The target is a YbaB/EbfC DNA-binding family protein from Amycolatopsis.

Target sequence: MAAEPDLRTSVPRRSTVQVSHSSHDGAISVVVSLDGQVRDLQLADTVSSRPAAQLAKDILECIHSAQALFDPGPATR

Starting nanobody binder, numbered sequentially: EVQLVESGGGLVQPGGSLTLSCAASGFTLSSYPMAWYRQAPGKKRELVAGIFSDGPTAYMDSVKGRFTISRDNAKNSVYLQMNSLRAEDTAVYYCATFTGPSIRALLNQNADLWGQGTLVTVSS

The two are predicted to dock like this:
């Protein structure tokens, strides 16, 4: 199959801007685009000392914190 | 009296670096989102980078990886480190502050306070 279309073929975005957020210790960093999608996740080597379940929880908290900037009101249900 | 004062603009060669500073007086800047904007001759003002009070940052794609926004709460200042400068980065750079925590306010340029601007010229 040919490569998927690049991002320009879906919806034009004004001034394409992305939000970066890092956990308090800087070990987890996420990038979220204007549509709320997670575009990147970076983990420092120091995360290897965490239990996998704790790491997963920490990643989700970091993602949710970045996404909250797009809608600062209560979480949607 | 409440104000933002930009500094650090100047003439620089392509590929060079500059650090812009934005000092706040009359209020504590760490409580508010801050952003840098730029306006090139004949163009609309555009968001360059933003930093939220709880740490998240935002960048326009054309500067991501080259520019870094940071905040120093002890100096009540925000900085824009600009590396790998290009001719198209030539503009007047403004800092701004916001009362709302939403990226929507930054994108709409709905700032509560603006600096007077500092000129950056990248000569080709």
């Amino acid at each position: 199959m040919a490569a998927e279309p690049d991002l320009r073929t879906s919806v034009p975005r004004r001034s394409t801007v992305q939000v970066s957020h890092s956990s308090h210790d800087g070990a987890i960093s996420v990038v979220v685009s204007l549509d709320g999608q997670v575009r990147d996740l970076q983990l420092a080597d120091t995360v290897s000392s965490r239990p996998a379940a704790q790491l997963a929880k920490d990643i989700l908290e970091c993602i949710h914190s970045a996404q909250a900037l797009f809608d600062p009101g209560p979480a949607t249900r | 009296e409440v104000q933002l004062v930009e500094s650090g603009g100047g003439l620089v060669q392509p590929g060079g670096s500059l650090t812009l500073s934005c000092a706040a007086s009359g209020f504590t800047l760490s409580s508010y989102p801050m952003a840098w904007y730029r306006q090139a001759p004949g163009k609309k003002r555009e968001l360059v980078a933003g930093i939220f009070s709880d740490g998240p940052t935002a960048y326009m794609d054309s500067v991501k990886g080259r520019f870094t926004i940071s905040r120093d709460n002890a100096k009540n200042s925000v900085y824009l480190q600009m590396n790998s400068l290009r001719a198209e980065d030539t503009a007047v750079y403004y800092c701004a502050t916001f009362t709302g925590p939403s990226i929507r306010a930054l994108l709409n340029q709905n700032a509560d306070l603006w600096g007077q601007g500092t000129l950056v010229t990248v000569s080709s």

Every structure and outcome here comes from computation, not from measured binding.

## Variant 1

Problem: The starting binder has no reliable placement on the target. What do F52W in CDR2 and P101R and R104W in CDR3 do?

Solution: Together they are expected to help, and become the baseline. W52 rests against target L69, which R101 grazes. W104 lies against target F70 and hydrogen-bonds to its backbone. The tryptophans plausibly cover a hydrophobic patch, though no edit is isolated.

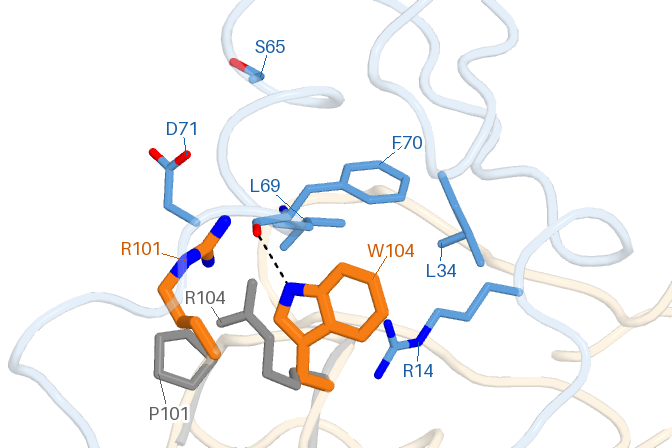
R104W and P101R near target L69 and F70 (blue), old side chains gray and new orange, with the old binder overlaid on the new pose. Each close-up shows one of several predicted models, with close polar atoms joined by dashes; the discussion ignores those that don't recur across predictions.

## Variant 2

Problem: Binder T57 and Y59 form backbone hydrogen bonds with target S20 and Q18, and R101 grazes target L69. Do T57S, Y59F and R101K matter?

Solution: Little change is expected, and the baseline stays. The contacts persist, probably because these conservative edits leave the backbone pairing undisturbed.

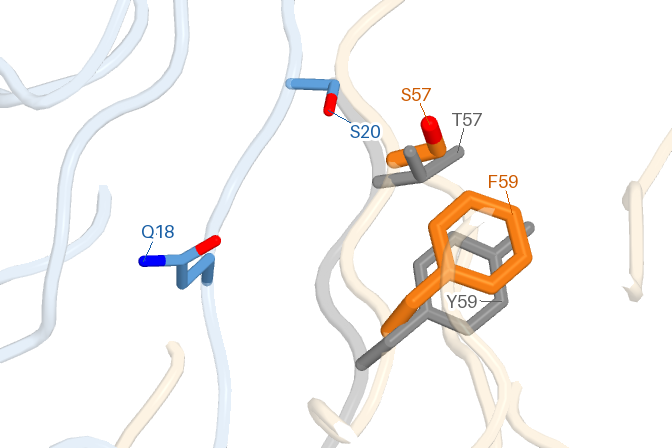
T57S and Y59F beside target S20 and Q18.

## Variant 3

Problem: Binder Y59 pairs with target Q18, T99 has no stable contact, and S102 hydrogen-bonds to target D71's backbone. What about Y59F, T99Y and S102T?

Solution: The expected effect is neutral, so the baseline stands. F59 keeps the pairing, Y99 finds no partner, and T102 trades the hydrogen bond for contact with target P72.

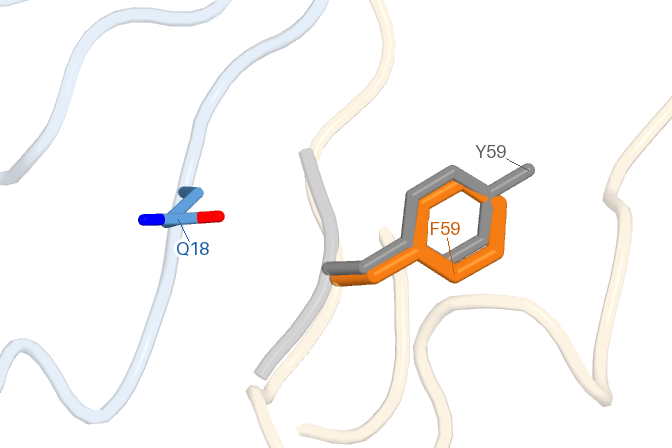
Y59F beside target Q18, with the old binder overlaid on the new pose.

## Variant 4

Problem: Binder D54 brushes target H21, P56 lies against target H21 and L69, and Y59 pairs with target Q18. How do D54P, P56M and Y59A fare?

Solution: They are expected to help and are carried forward. P54 loses contact, M56 additionally reaches target S65, and A59 keeps the pairing. Binder G55 gains backbone hydrogen bonds with target H21 and S22, suggesting that the reshaped loop follows the target strand further.

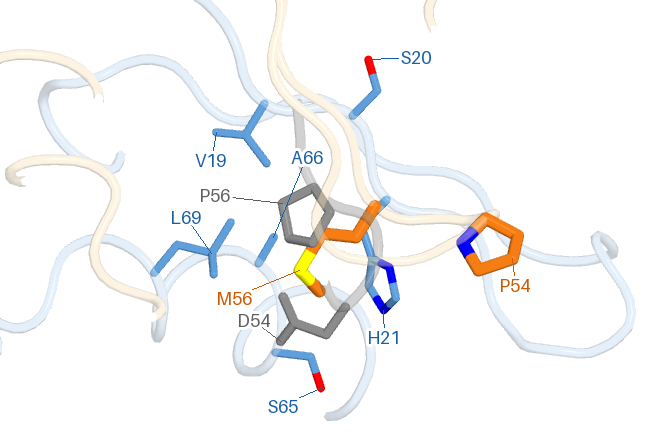
P56M and D54P near target H21, S65 and L69.

## Variant 5

Problem: Binder S102 bonds to target D71's backbone. Binder I103 nestles among target L34, L69 and F70, pairing with L69's backbone. What follows from S102I and I103F?

Solution: This is expected to hurt greatly, and no reliable placement remains. Phenylalanine may crowd the hydrophobic site, while isoleucine at 102 removes a polar side chain.

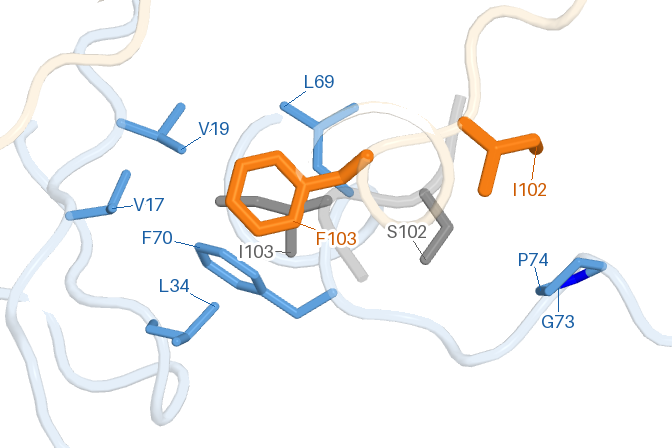
I103F and S102I near target L34, L69 and F70.

## Variant 6

Problem: Binder G55 bonds through its backbone to target H21 and S22, and A58 sits against target V19. What do G55Y and A58G change?

Solution: No net difference is expected, and neither is kept. Y55 retains both bonds and meets target H24, while G58 only skims target Q18 and V19. Nearby packing rearranges, so gains and losses may cancel.

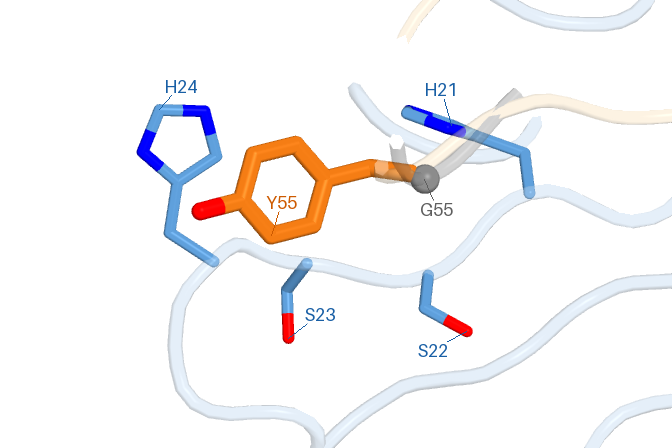
G55Y beside target H21, S22 and H24.

## Variant 7

Problem: With binder G55 bonded to target H21 and S22, and S102 to target D71, how do G55N and S102N compare?

Solution: The pair is expected to help and joins the baseline. N55 keeps its backbone bonds and adds side-chain hydrogen bonds to the backbone of target S22 and S23. N102 only brushes target L69 and D71, so the amide at 55 is the likelier contributor.

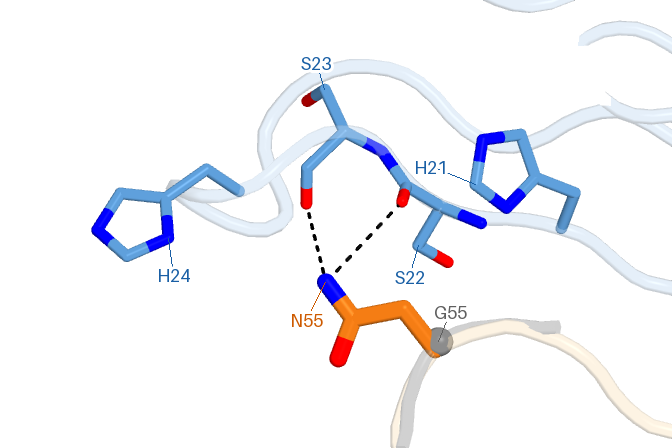
G55N beside target S22 and S23.

## Variant 8

Problem: Binder A58 touches target V19, and A59 pairs with target Q18. What happens with A58W and A59Y?

Solution: They are expected to hurt badly, leaving no dependable pose. Earlier variants accommodate Y59, which points to tryptophan being too bulky at 58.

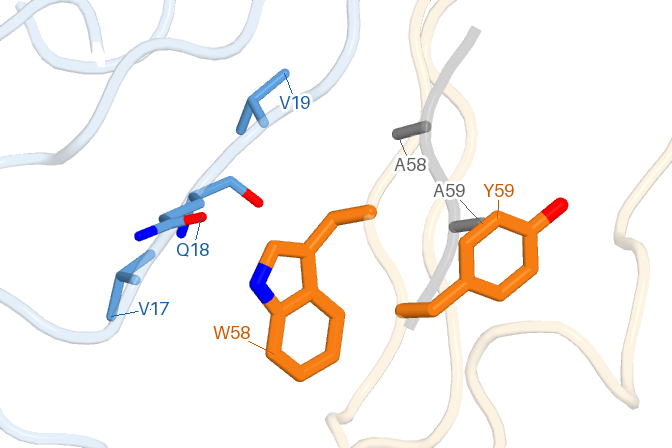
A58W and A59Y near target Q18 and V19.

## Variant 9

Problem: Binder N55 bonds to target H21, S22 and S23, N102 brushes target L69 and D71, and W104 bonds to target F70. What about N55G, N102S and W104R?

Solution: This set is expected to hurt. G55 loses the side-chain bonds and S102 makes only light contact. R104 keeps the bond and reaches target L7. Losing the amide at 55, the ring at 104, or both may be responsible.

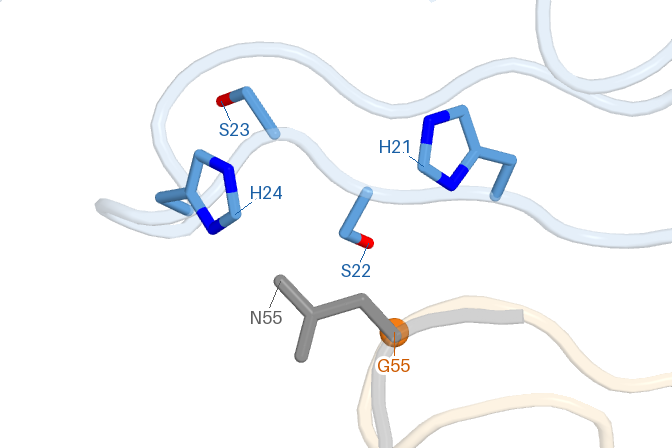
N55G beside target S22 and S23.

## Variant 10

Problem: Binder A59 pairs with target Q18, while R101 and N102 graze target L69, and N102 also target D71. Do A59T, R101S and N102Q matter?

Solution: They are expected to hurt. T59 and S101 keep the old contacts, and Q102 skims more of the target. Binder N55 loses its side-chain bond to target S22, a possible cause.

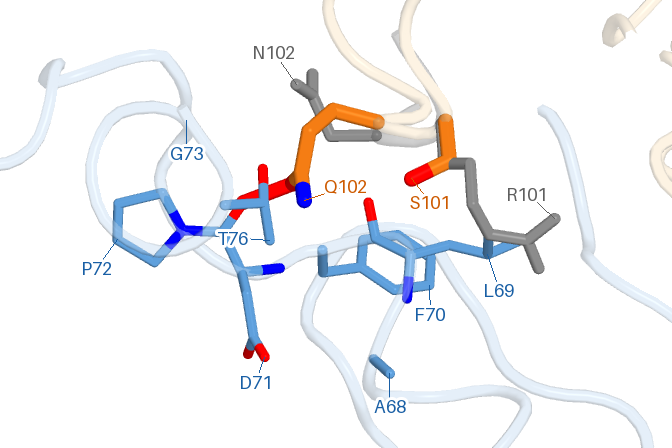
N102Q and R101S near target L69, D71 and P72.

## Variant 11

Problem: Binder N55 bonds to target H21 through S23, A58 touches target V19, and I103 contacts target L69 and F70. How do N55H, A58V and I103V fare?

Solution: The combination is expected to hurt severely. H55 exchanges the amide's bonds for another to target S22 and contact with H24. Both valines touch more target residues, so contacts alone explain little, although branching at 58 may strain the strand pairing.

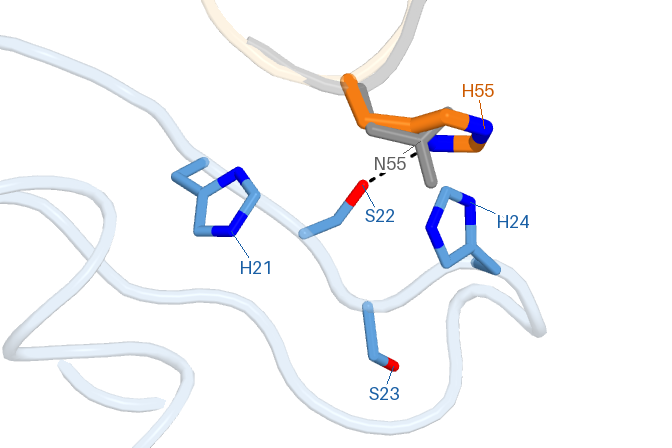
N55H beside target S22 and H24.

## Variant 12

Problem: Binder A58 rests on target V19, and I103 on target L69 and F70. What do A58Q and I103Y do?

Solution: They are expected to hurt greatly, and the binder cannot be placed with confidence. Larger, more polar side chains probably fit these hydrophobic sites poorly.

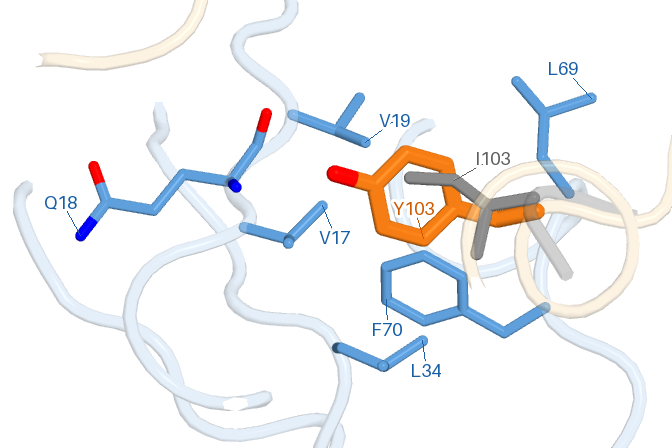
I103Y near target L34, L69 and F70.

## Variant 13

Problem: Binder M56 spans target H21, S65 and L69, and T57 pairs with target S20. What follows from M56I and T57L?

Solution: This is expected to hurt considerably. L57 keeps the pairing, but I56 reaches only target H21. The shorter, branched side chain seems unable to bridge the target's strand and helix.

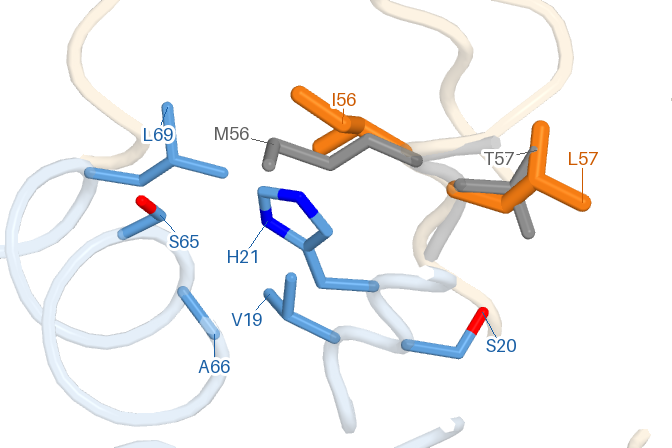
M56I and T57L near target S20, H21, S65 and L69.

## Variant 14

Problem: Binder M56 contacts target H21, S65 and L69, while A58 and A59 meet target V19 and Q18. What about M56W, A58L and A59K?

Solution: The three are expected to hurt badly. L58 and K59 keep their partners and W56 adds target V19 and A66, but binder I103 loses its backbone bond with target L69. Added bulk may push CDR3 out of position.

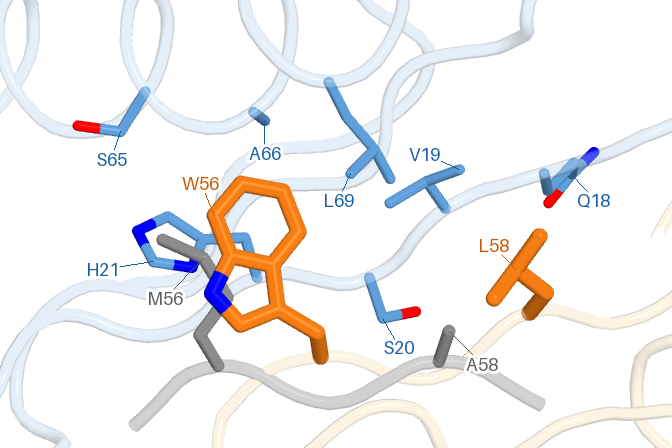
M56W and A58L near target V19, H21 and L69.

## Variant 15

Problem: Binder T57 pairs with target S20, N102 brushes target L69 and D71, and L107 covers target V17 and L34. How do T57V, N102G and L107R compare?

Solution: They are expected to hurt sharply. V57 stays paired, G102 grazes only target L69, and R107 loses target V17. A charge probably suits this hydrophobic patch poorly, and glycine may loosen CDR3.

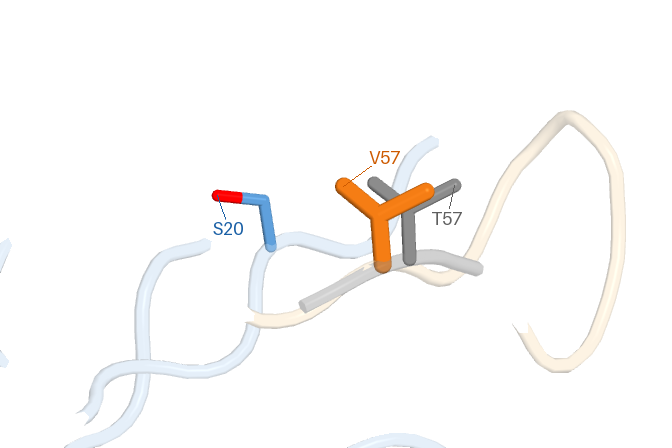
T57V beside target S20.

## Variant 16

Problem: Binder A58 touches target V19, and L107 target V17 and L34. What happens with A58L and L107K?

Solution: The pair is expected to hurt greatly. L58 still meets target V19, but K107 loses target L34. Hydrogen bonds from binder N55, A59 and D61 to target S22, Q18 and T16 drop out, suggesting that leucine pries the strands apart.

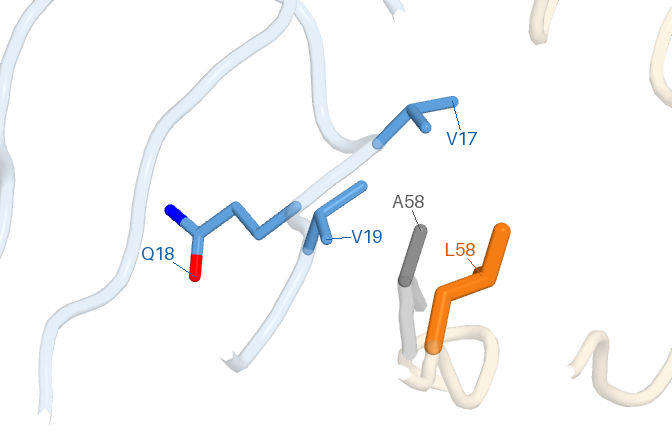
A58L beside target Q18 and V19.

## Variant 17

Problem: Binder N55 bonds to target H21 through S23, and A59 pairs with target Q18. What does reverting both, with N55G and A59Y, do?

Solution: It is expected to hurt severely. The backbone pairing survives, but the side-chain bonds to target S22 and S23 vanish. That likely contributes, though the contacts do not explain so large a drop.

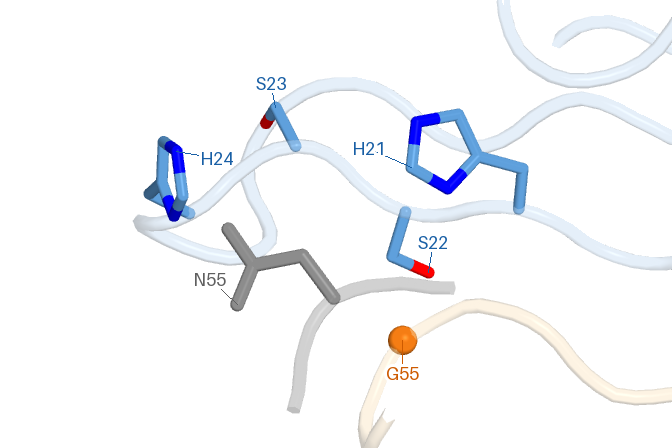
N55G near target H21, S22 and S23.

## Variant 18

Problem: Binder A59 pairs with target Q18, and I103 contacts target L69 and F70. Do A59Y and I103V matter?

Solution: They are expected to hurt. V103 preserves those contacts, whereas Y59 loses its backbone bond and merely skims target T16 through Q18. Tyrosine keeps that bond in other variants, so the combination may be at fault.

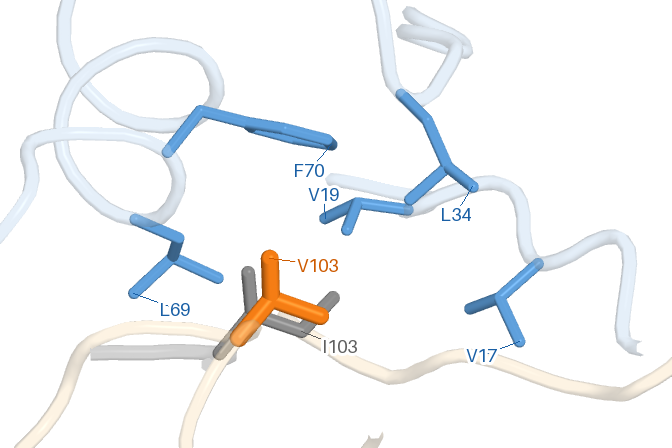
I103V near target L69 and F70.

## Variant 19

Problem: Binder W52 rests on target L69, N102 brushes target L69 and D71, and L107 covers target V17 and L34. How do W52L, N102F and L107W fare?

Solution: They are expected to hurt badly. L52 still touches target L69, F102 has no stable partner, and W107 meets target R13 and V17. The binder shifts, perhaps to accommodate W107, and its W104 loses the bond to target F70.

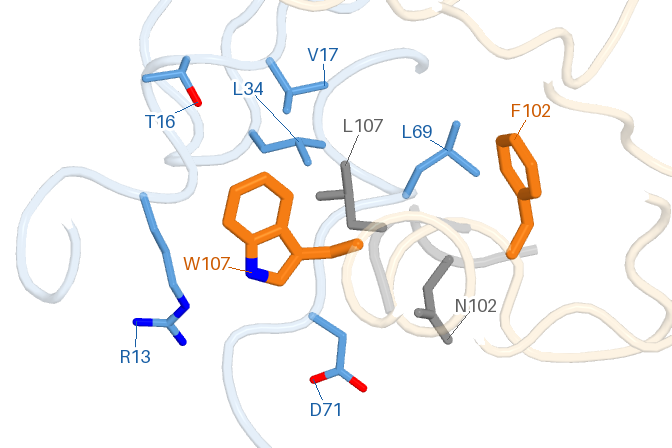
L107W and N102F near target R13, V17 and L69.

## What the predictions favor

The best design is variant 7, which carries F52W, D54P, G55N, P56M, Y59A, P101R, S102N and R104W. It is predicted to be far better than the start, with moderate confidence in its interface.

Final sequence: EVQLVESGGGLVQPGGSLTLSCAASGFTLSSYPMAWYRQAPGKKRELVAGIWSPNMTAAMDSVKGRFTISRDNAKNSVYLQMNSLRAEDTAVYYCATFTGRNIWALLNQNADLWGQGTLVTVSS

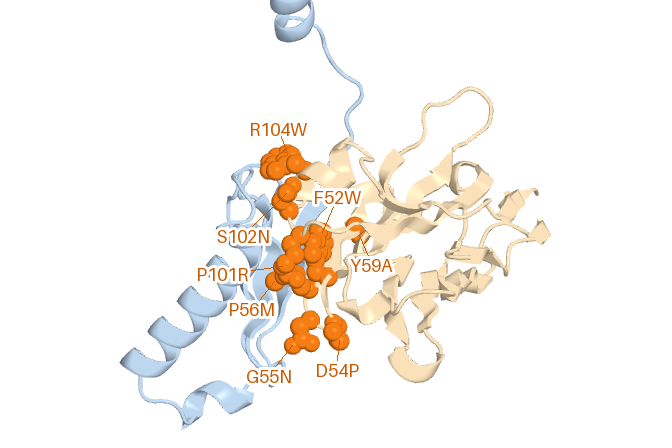
The final complex, with the target pale blue, the binder pale orange and side chains changed from the start as orange spheres.

The predictions favor a binder whose backbone at 55, 57, 59 and 61 pairs with target S22, S20, Q18 and T16. Along this stretch they prefer asparagine at 55 for extra hydrogen bonds, flexible methionine at 56 to reach the target helix, and small residues at 58 and, less strictly, 59.

They also favor hydrophobic cover for target V17, L34, L69 and F70, supplied by binder W52, I103 and L107, with W104 bonding to target F70's backbone. They argue against anything larger than alanine at binder position 58, aromatic rings at 103, and charge or extra bulk at 107. Because every variant combines edits, each of these preferences remains an inference.